Side-chain substitutions in a nanobody against a cyanobacterial DUF4926 protein

The starting design was a 123-residue nanobody (VHH) modelled with all three CDRs against a DUF4926 domain-containing protein from Cyanobacteriota, on an acidic patch of strands and loops with a helix at one edge. Nothing here comes from a binding experiment: the structures and the outcomes are all predictions.

Target sequence: MIEPQLFDVIELLVDLPEFNLSLGARGAIVDCYSDGNYEIEFSDRDGETIALCTLSSNQFVVVWQAQTKRWLLVSEQLATVVDRLSEEEQKQVLNFALSLCQK

Starting nanobody: EVQLVESGGGLVQPGGSLRLSCAASGFNFSMFAMSWVRQAPGKGLEWVATIFSRGSRTDYVDSVQGRFTISRDNAKKSLYLQMNSLRAEDTAVYYCARGGSGRRRRNLDNIKRGQGTLVTVSS

Predicted complex (target, then binder):
Amino acid sequence: MIEPQLFDVIELLVDLPEFNLSLGARGAIVDCYSDGNYEIEFSDRDGETIALCTLSSNQFVVVWQAQTKRWLLVSEQLATVVDRLSEEEQKQVLNFALSLCQK
Amino acid sequence: EVQLVESGGGLVQPGGSLRLSCAASGFNFSMFAMSWVRQAPGKGLEWVATIFSRGSRTDYVDSVQGRFTISRDNAKKSLYLQMNSLRAEDTAVYYCARGGSGRRRRNLDNIKRGQGTLVTVSS
């Protein structure tokens, strides 16, 4: 299982109004904590730091993996998000995906 | 309501030491990186130091590296700055600030900060 690692780029799955950050904002992991939390640095397009805070892994998804220097596939991101859902919610996602497969 | 209250400033001779404290309330202190920023008379805000949410890393402006130490106590919701080998150019109002900064945040005017504590380094 791929775990978030130092210098990975992440994308928020929640709004963080205390930081004026919205769902979809991207940041970088700048420290990893043993309890499954991470220090994240969010920057604007000029590279200026706009937030530096601790987040839990269920508040984001990794989109770029530093160790391999590659963007993660949408399927890899989806697997991470789906794993956090209830079994009933997972069935809903599966049913939706199956409907997209039909002609 | 977010509150940051600094204390520990005063008058000290060059080469002396001071320890600043900041009491934080109204937010989840352990979730945020914290910083000290300062404002010398007639100057703009200058970033001094930042500490990560868990205290795992610290960073300092070059002019204070090796002389100042930032620390935090998350249980007491407190931020500290130990200032040693003080110089006249360290004279400023020092502010406890919520959020990280470092060399990559150039505009500090909107950083959430307290009212400040005055440090005067003079013979």

Numbering runs sequentially along each chain, with no antibody scheme. In CDR1, M31 and A33 made backbone-to-backbone hydrogen bonds with target T54 and L52, while M31 leaned on target F19 and F32 on target E18 and F19. In CDR2, F52 covered target V30, D31, E39 and L52. Around it, S53 hydrogen bonded to target E39 and T54, S56 did so to target D31 and Y33, and R54 lay against target Y33 with a salt bridge to target D35. In CDR3, R104 paired with target E41, and R105, R106 and N107 gathered around target E48.

Each trial was built on the best design so far, called the baseline, and all substitutions were in the nanobody.

Trial 1, F52R/R105M, was predicted to be looser than the baseline. R52 gained a salt bridge to target D31 and a hydrogen bond to the backbone of target V30, but lost the ring's contact with target L52. M105 rested on target T49 instead of E48, and the bridge from R104 to target E41 disappeared. A new charge pair may have been poor compensation for aromatic packing, though either substitution could have been responsible.

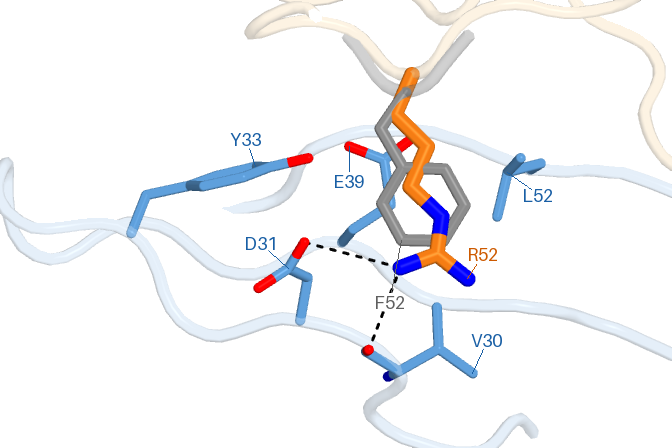
F52R beside target V30, D31, E39 and L52, with the old side chain gray, the new one orange and target residues blue. Dashes in these pictures mark polar contacts in a single prediction; a bond that most other predictions lack is treated as absent in the text.

Versus the baseline, S30H/F52L/S53Q in trial 2 was predicted to bind far worse. The variant could not be placed reliably, so its contacts are unknown. S30 had only grazed target T54, whereas F52 and S53 had both engaged target E39 and its surroundings. Leucine offers less flat surface than phenylalanine, and glutamine may be too long to reproduce serine's hydrogen bonds.

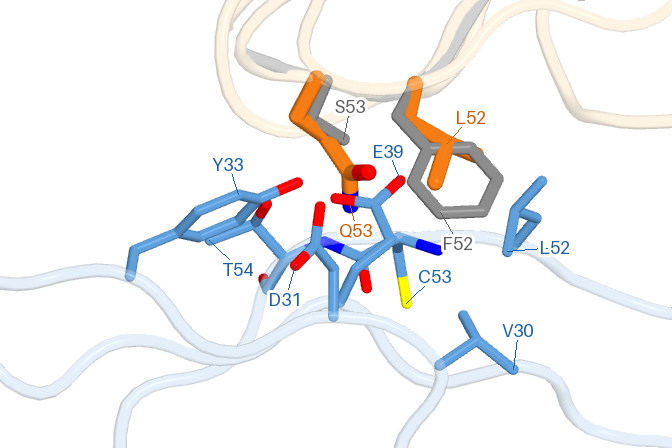
F52L and S53Q laid onto the earlier pose, near target V30, D31, E39, L52 and T54.

After F52V/S56Y in trial 3, the nanobody was expected to hold the target far more loosely than the baseline did. Again no dependable pose emerged. Valine probably could not span the patch that F52 covered, and tyrosine put a large ring where a small hydroxyl had reached target D31 and Y33.

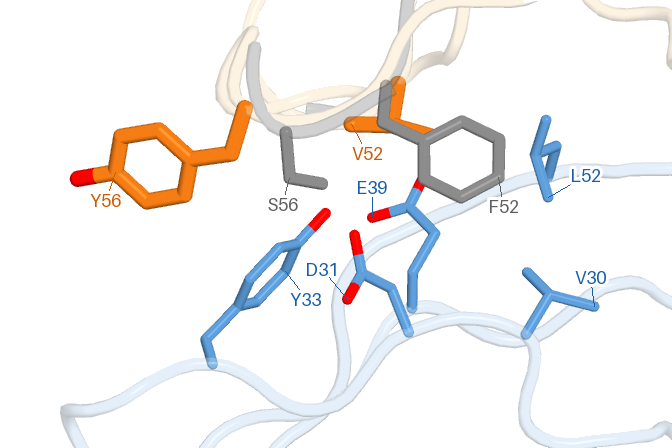
F52V and S56Y with target V30, D31, Y33, E39 and L52.

Trial 4, S56A/S101G, came out looser than the baseline in the prediction. A56 had no lasting contact with the target, while position 101 brushed target T49 both before and after. Alanine is serine without the hydroxyl, so the missing hydrogen bonds to target D31 and Y33 are the simplest explanation, although glycine may also have made CDR3 floppier.

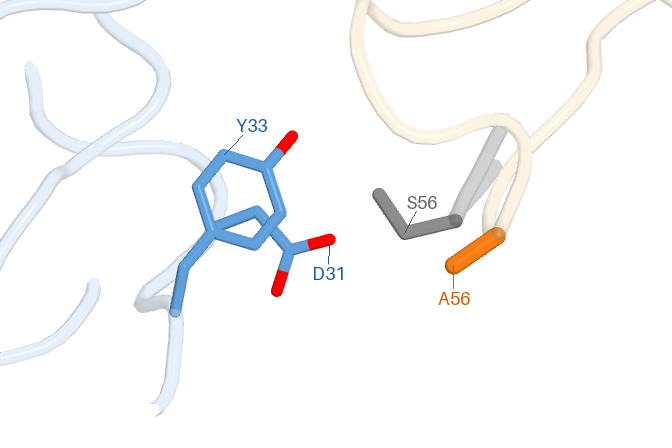
S56A with target D31 and Y33.

Against the baseline, S53Y/G100P/R106K in trial 5 was computed to bind far worse, and it gave no trustworthy pose. Tyrosine may have crowded the spot where S53 bonded to target E39 and T54. Proline would also restrict the CDR3 backbone, and lysine, though still positive, might not have engaged target E48 as R106 had.

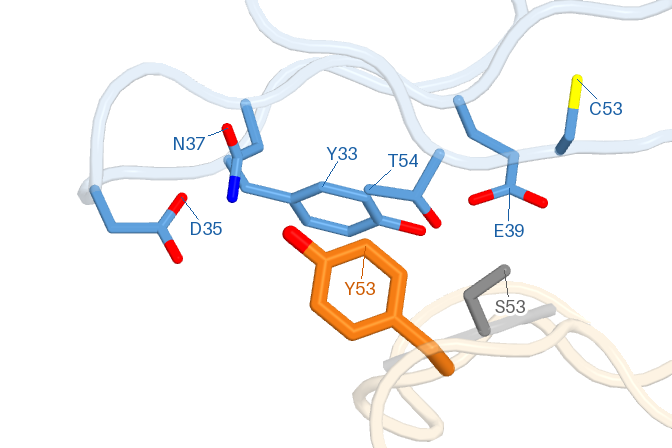
S53Y among target Y33, D35, N37, E39 and T54.

With F32W/S101K in trial 6, the nanobody was predicted to hold on more tightly than the baseline. W32 kept the contacts with target E18 and F19, presumably covering them with a broader ring, and K101 lightly touched target E41 as well as T49. CDR3 also rearranged: R104 moved its salt bridge from target E41 to E48, and the R103 backbone bonded to that same glutamate, while R105 lost its packing there and R106 its salt bridge. Neither substitution was tested alone, and both were carried forward.

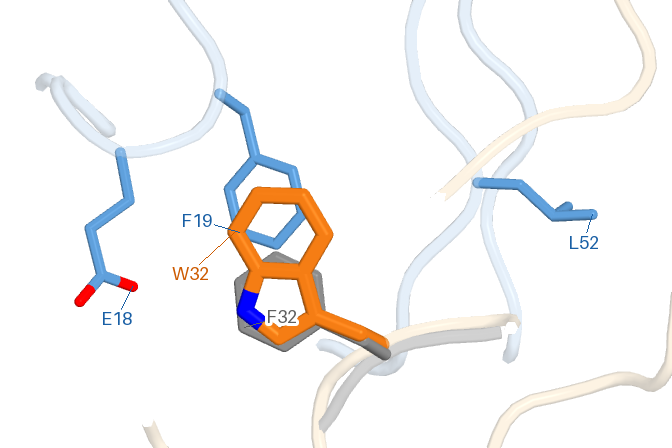
F32W with target E18, F19 and L52.

Trial 7, R104D, was modelled as looser than this new baseline. Aspartate still lay against target E48, but the salt bridge was gone. Replacing a positive charge with a negative one beside an acidic loop plausibly explains the loss.

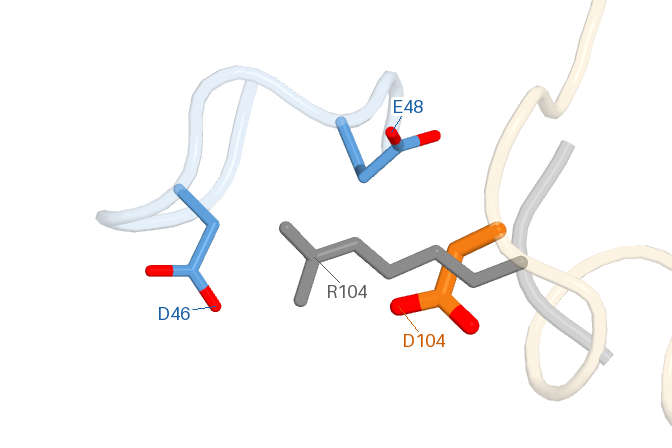
R104D with target D46 and E48.

Versus the baseline, M31I/G99S/R104D in trial 8 was predicted to bind better. I31 kept its contact with target F19 and its backbone bond to target T54, and now packed against that threonine too. Where G99 had made no steady contact, S99 rested on target A51 and hydrogen bonded to the backbone of target L52. D104 gained a backbone hydrogen bond to target E48 but sat near the like charge of target D46. Since R104D alone had been unfavorable, the gain probably came from one or both of its companions. All three entered the baseline.

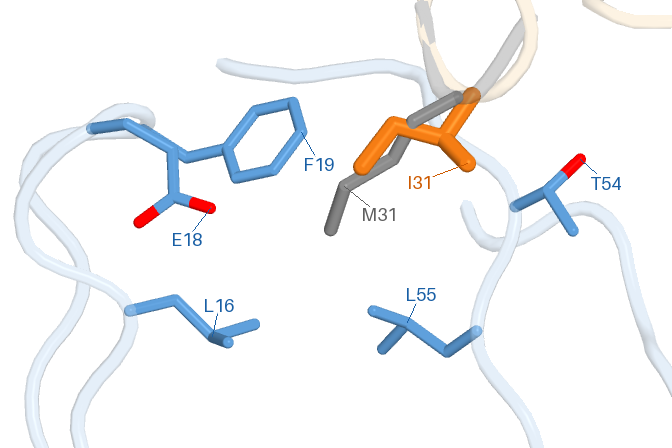
M31I with target L16, E18, F19, T54 and L55.

After I31Y/S53H/R54Y in trial 9, the expected hold was far looser than the baseline's. With no reliable pose, the reasons are guesswork. Rings replaced two smaller side chains that both met target T54, and tyrosine at 54 could not supply the charge that had paired with target D35.

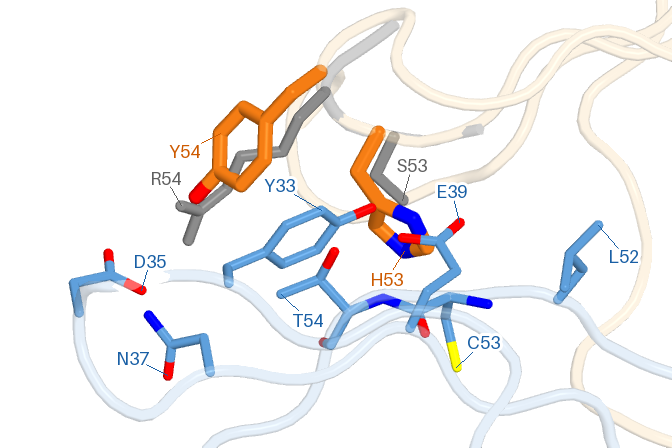
S53H and R54Y laid onto the earlier pose, near target Y33, D35, E39 and T54.

Trial 10, A33K/F52V, was predicted to be far looser than the baseline, and its placement was uncertain too. A33 and F52 had both packed against target L52. A long, charged lysine may have disrupted the close backbone pairing at 33, while valine removed the ring at 52.

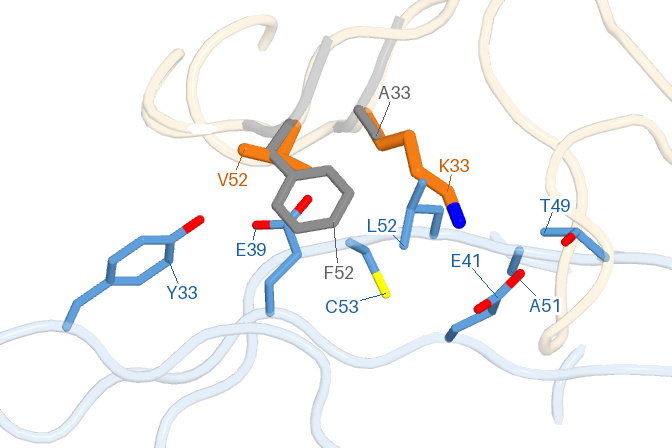
A33K and F52V laid onto the earlier pose, near target Y33, E39, E41 and L52.

Compared with the baseline, A33I/S99R in trial 11 was computed to bind far worse. There was no credible pose to inspect, but A33 and S99 had both hydrogen bonded to the backbone of target L52. Such a close approach to a strand probably leaves little room for larger side chains.

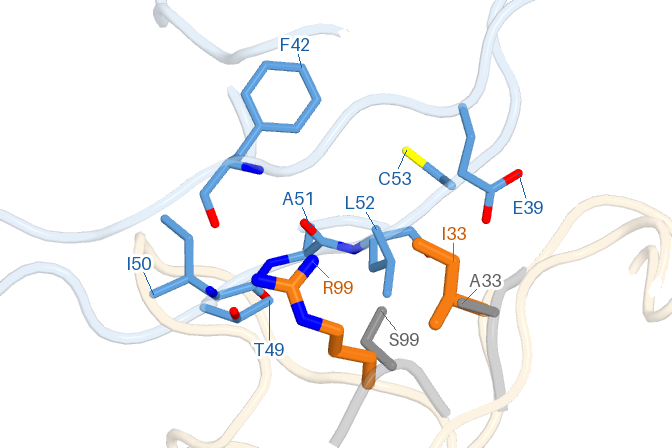
A33I and S99R laid onto the earlier pose, near target E39, I50, A51 and L52.

After R103N in trial 12, the nanobody was predicted to hold on about as tightly as the baseline. The backbone hydrogen bond to target E48 gave way to a glancing contact, suggesting that this bond contributed little at that stage. R103 stayed.

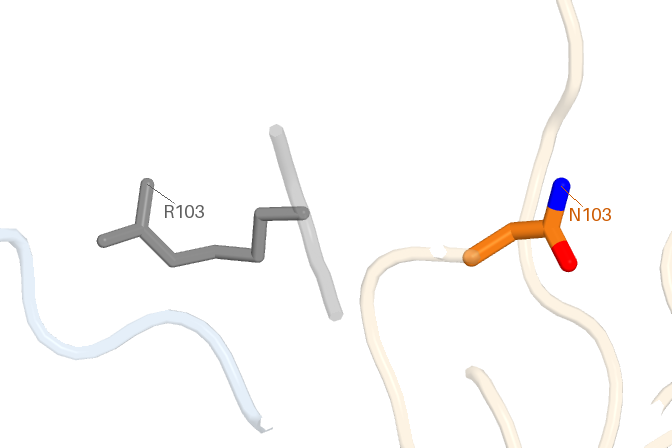
R103N with the old binder laid onto the new pose and no target residue near enough to draw.

Trial 13, I31Y/F52Y/G102N, was modelled as far looser than the baseline. Y31 kept the backbone bond to target T54 but lost the packing against target F19 and T54. Y52 touched the same four target residues as F52, and N102 lost only a faint contact with target E48. The contacts point toward position 31, though they do not clear the other two substitutions.

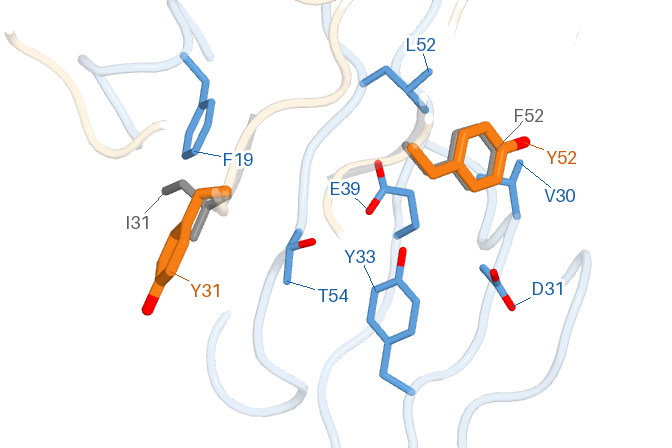
I31Y and F52Y with target F19, V30, D31, E39, L52 and T54.

Versus the baseline, I31S/S99G in trial 14 was predicted to bind far worse. S31 retained only the backbone bond to target T54, and G99 gave up the contacts with target A51 and L52. Small serine and bulky tyrosine had now both lost the packing that methionine and isoleucine made at 31, which suggests a preference for a medium aliphatic side chain. Its share of this outcome could not be separated from that of position 99.

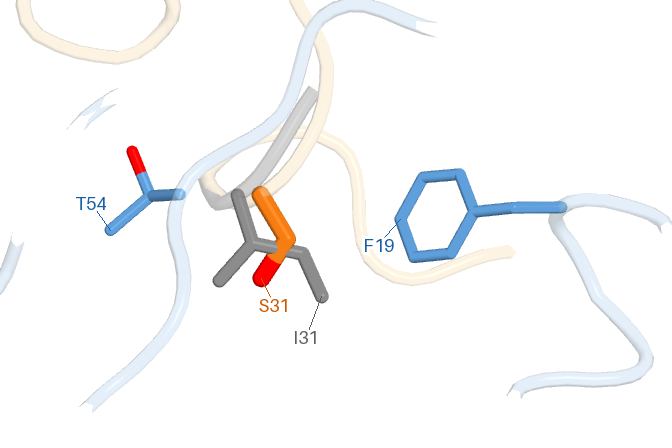
I31S with target F19 and T54.

After G100L in trial 15, the computed hold was tighter than the baseline's. Neither glycine nor leucine made steady contact with the target, so direct contacts do not explain it. Nearby, K101 and R103 both gained salt bridges to target E41, and K101 settled against target L52, while R103 and D104 lost their backbone bonds to target E48. Leucine may have favored a loop shape that presented those positive charges better. It was carried forward.

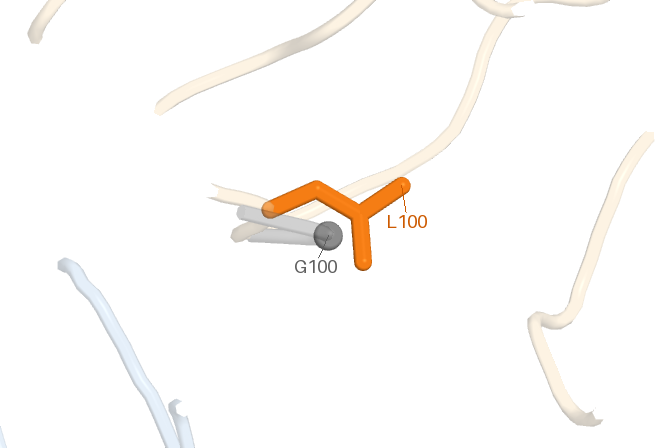
G100L, with no target residue near enough to draw.

Trial 16, W32D, was predicted to be far looser than the baseline. D32 still touched target F19 but no longer E18, and the pose shifted. S99 lost its hydrogen bond and packing with target L52, and R103 its bridge to target E41. Removing a large ring and placing an acid near a glutamate apparently unsettled the interface well beyond CDR1.

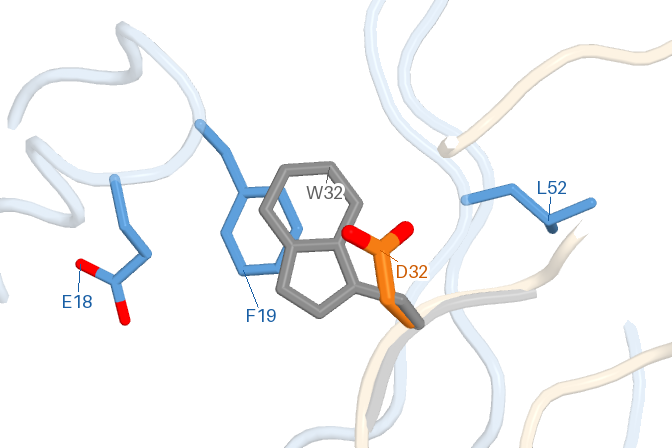
W32D with target E18, F19 and L52.

Against the baseline, R54I in trial 17 was expected to bind far worse. Isoleucine still lay against target Y33, but the salt bridge to target D35 vanished, as did the one between K101 and target E41. Hydrophobic contact alone seemed insufficient where arginine had supplied both packing and charge.

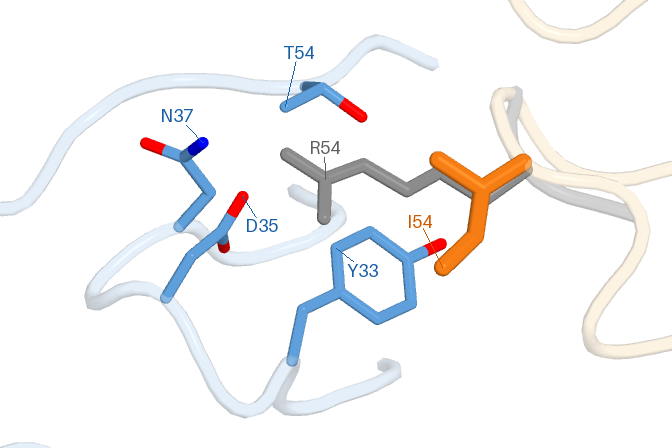
R54I with target Y33, D35, N37 and T54.

The best design overall was the one from trial 15, carrying M31I/F32W/G99S/G100L/S101K/R104D. It was predicted to bind far better than the start, with a confidently modelled interface.

Final nanobody: EVQLVESGGGLVQPGGSLRLSCAASGFNFSIWAMSWVRQAPGKGLEWVATIFSRGSRTDYVDSVQGRFTISRDNAKKSLYLQMNSLRAEDTAVYYCARSLKGRDRRNLDNIKRGQGTLVTVSS

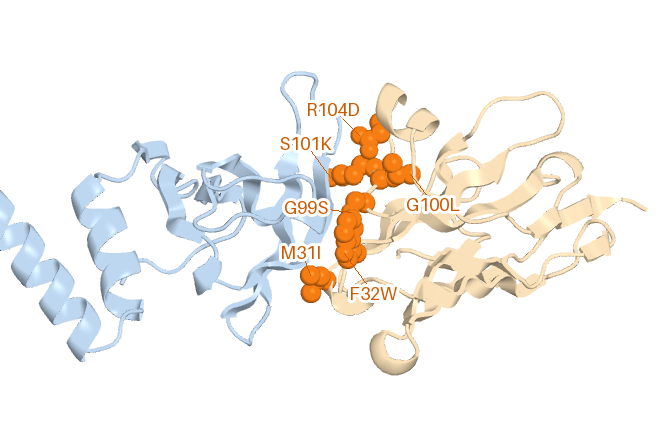
The final complex, with the target pale blue, the nanobody pale orange and the side chains that differ from the start as orange spheres.

For this target, the predictions favor a binder that lies close along the strand bearing target L52 and T54. That means small residues at binder positions 33 and 99, here alanine and serine, with a medium aliphatic side chain at 31 and a large aromatic at 32 against target F19. In CDR2 they favor the original set: F52 across the strands, serines at 53 and 56 for short hydrogen bonds, and R54 reaching target D35. Of those four, only position 54 was tested alone.

In CDR3 they favor leucine at 100, perhaps for loop shape, and positive charges placed where they meet an acid. In the final model K101 and R103 paired with target E41, and R106 with target D44 and D46. D104 hydrogen bonded to target T49 but sat near the like charge of target E48, and its presence is no evidence that an acid is preferred there. The predictions argue against bulk at binder positions 33, 53 and 99, against giving up the ring at 52 or the charge at 54, and against an acid at 32.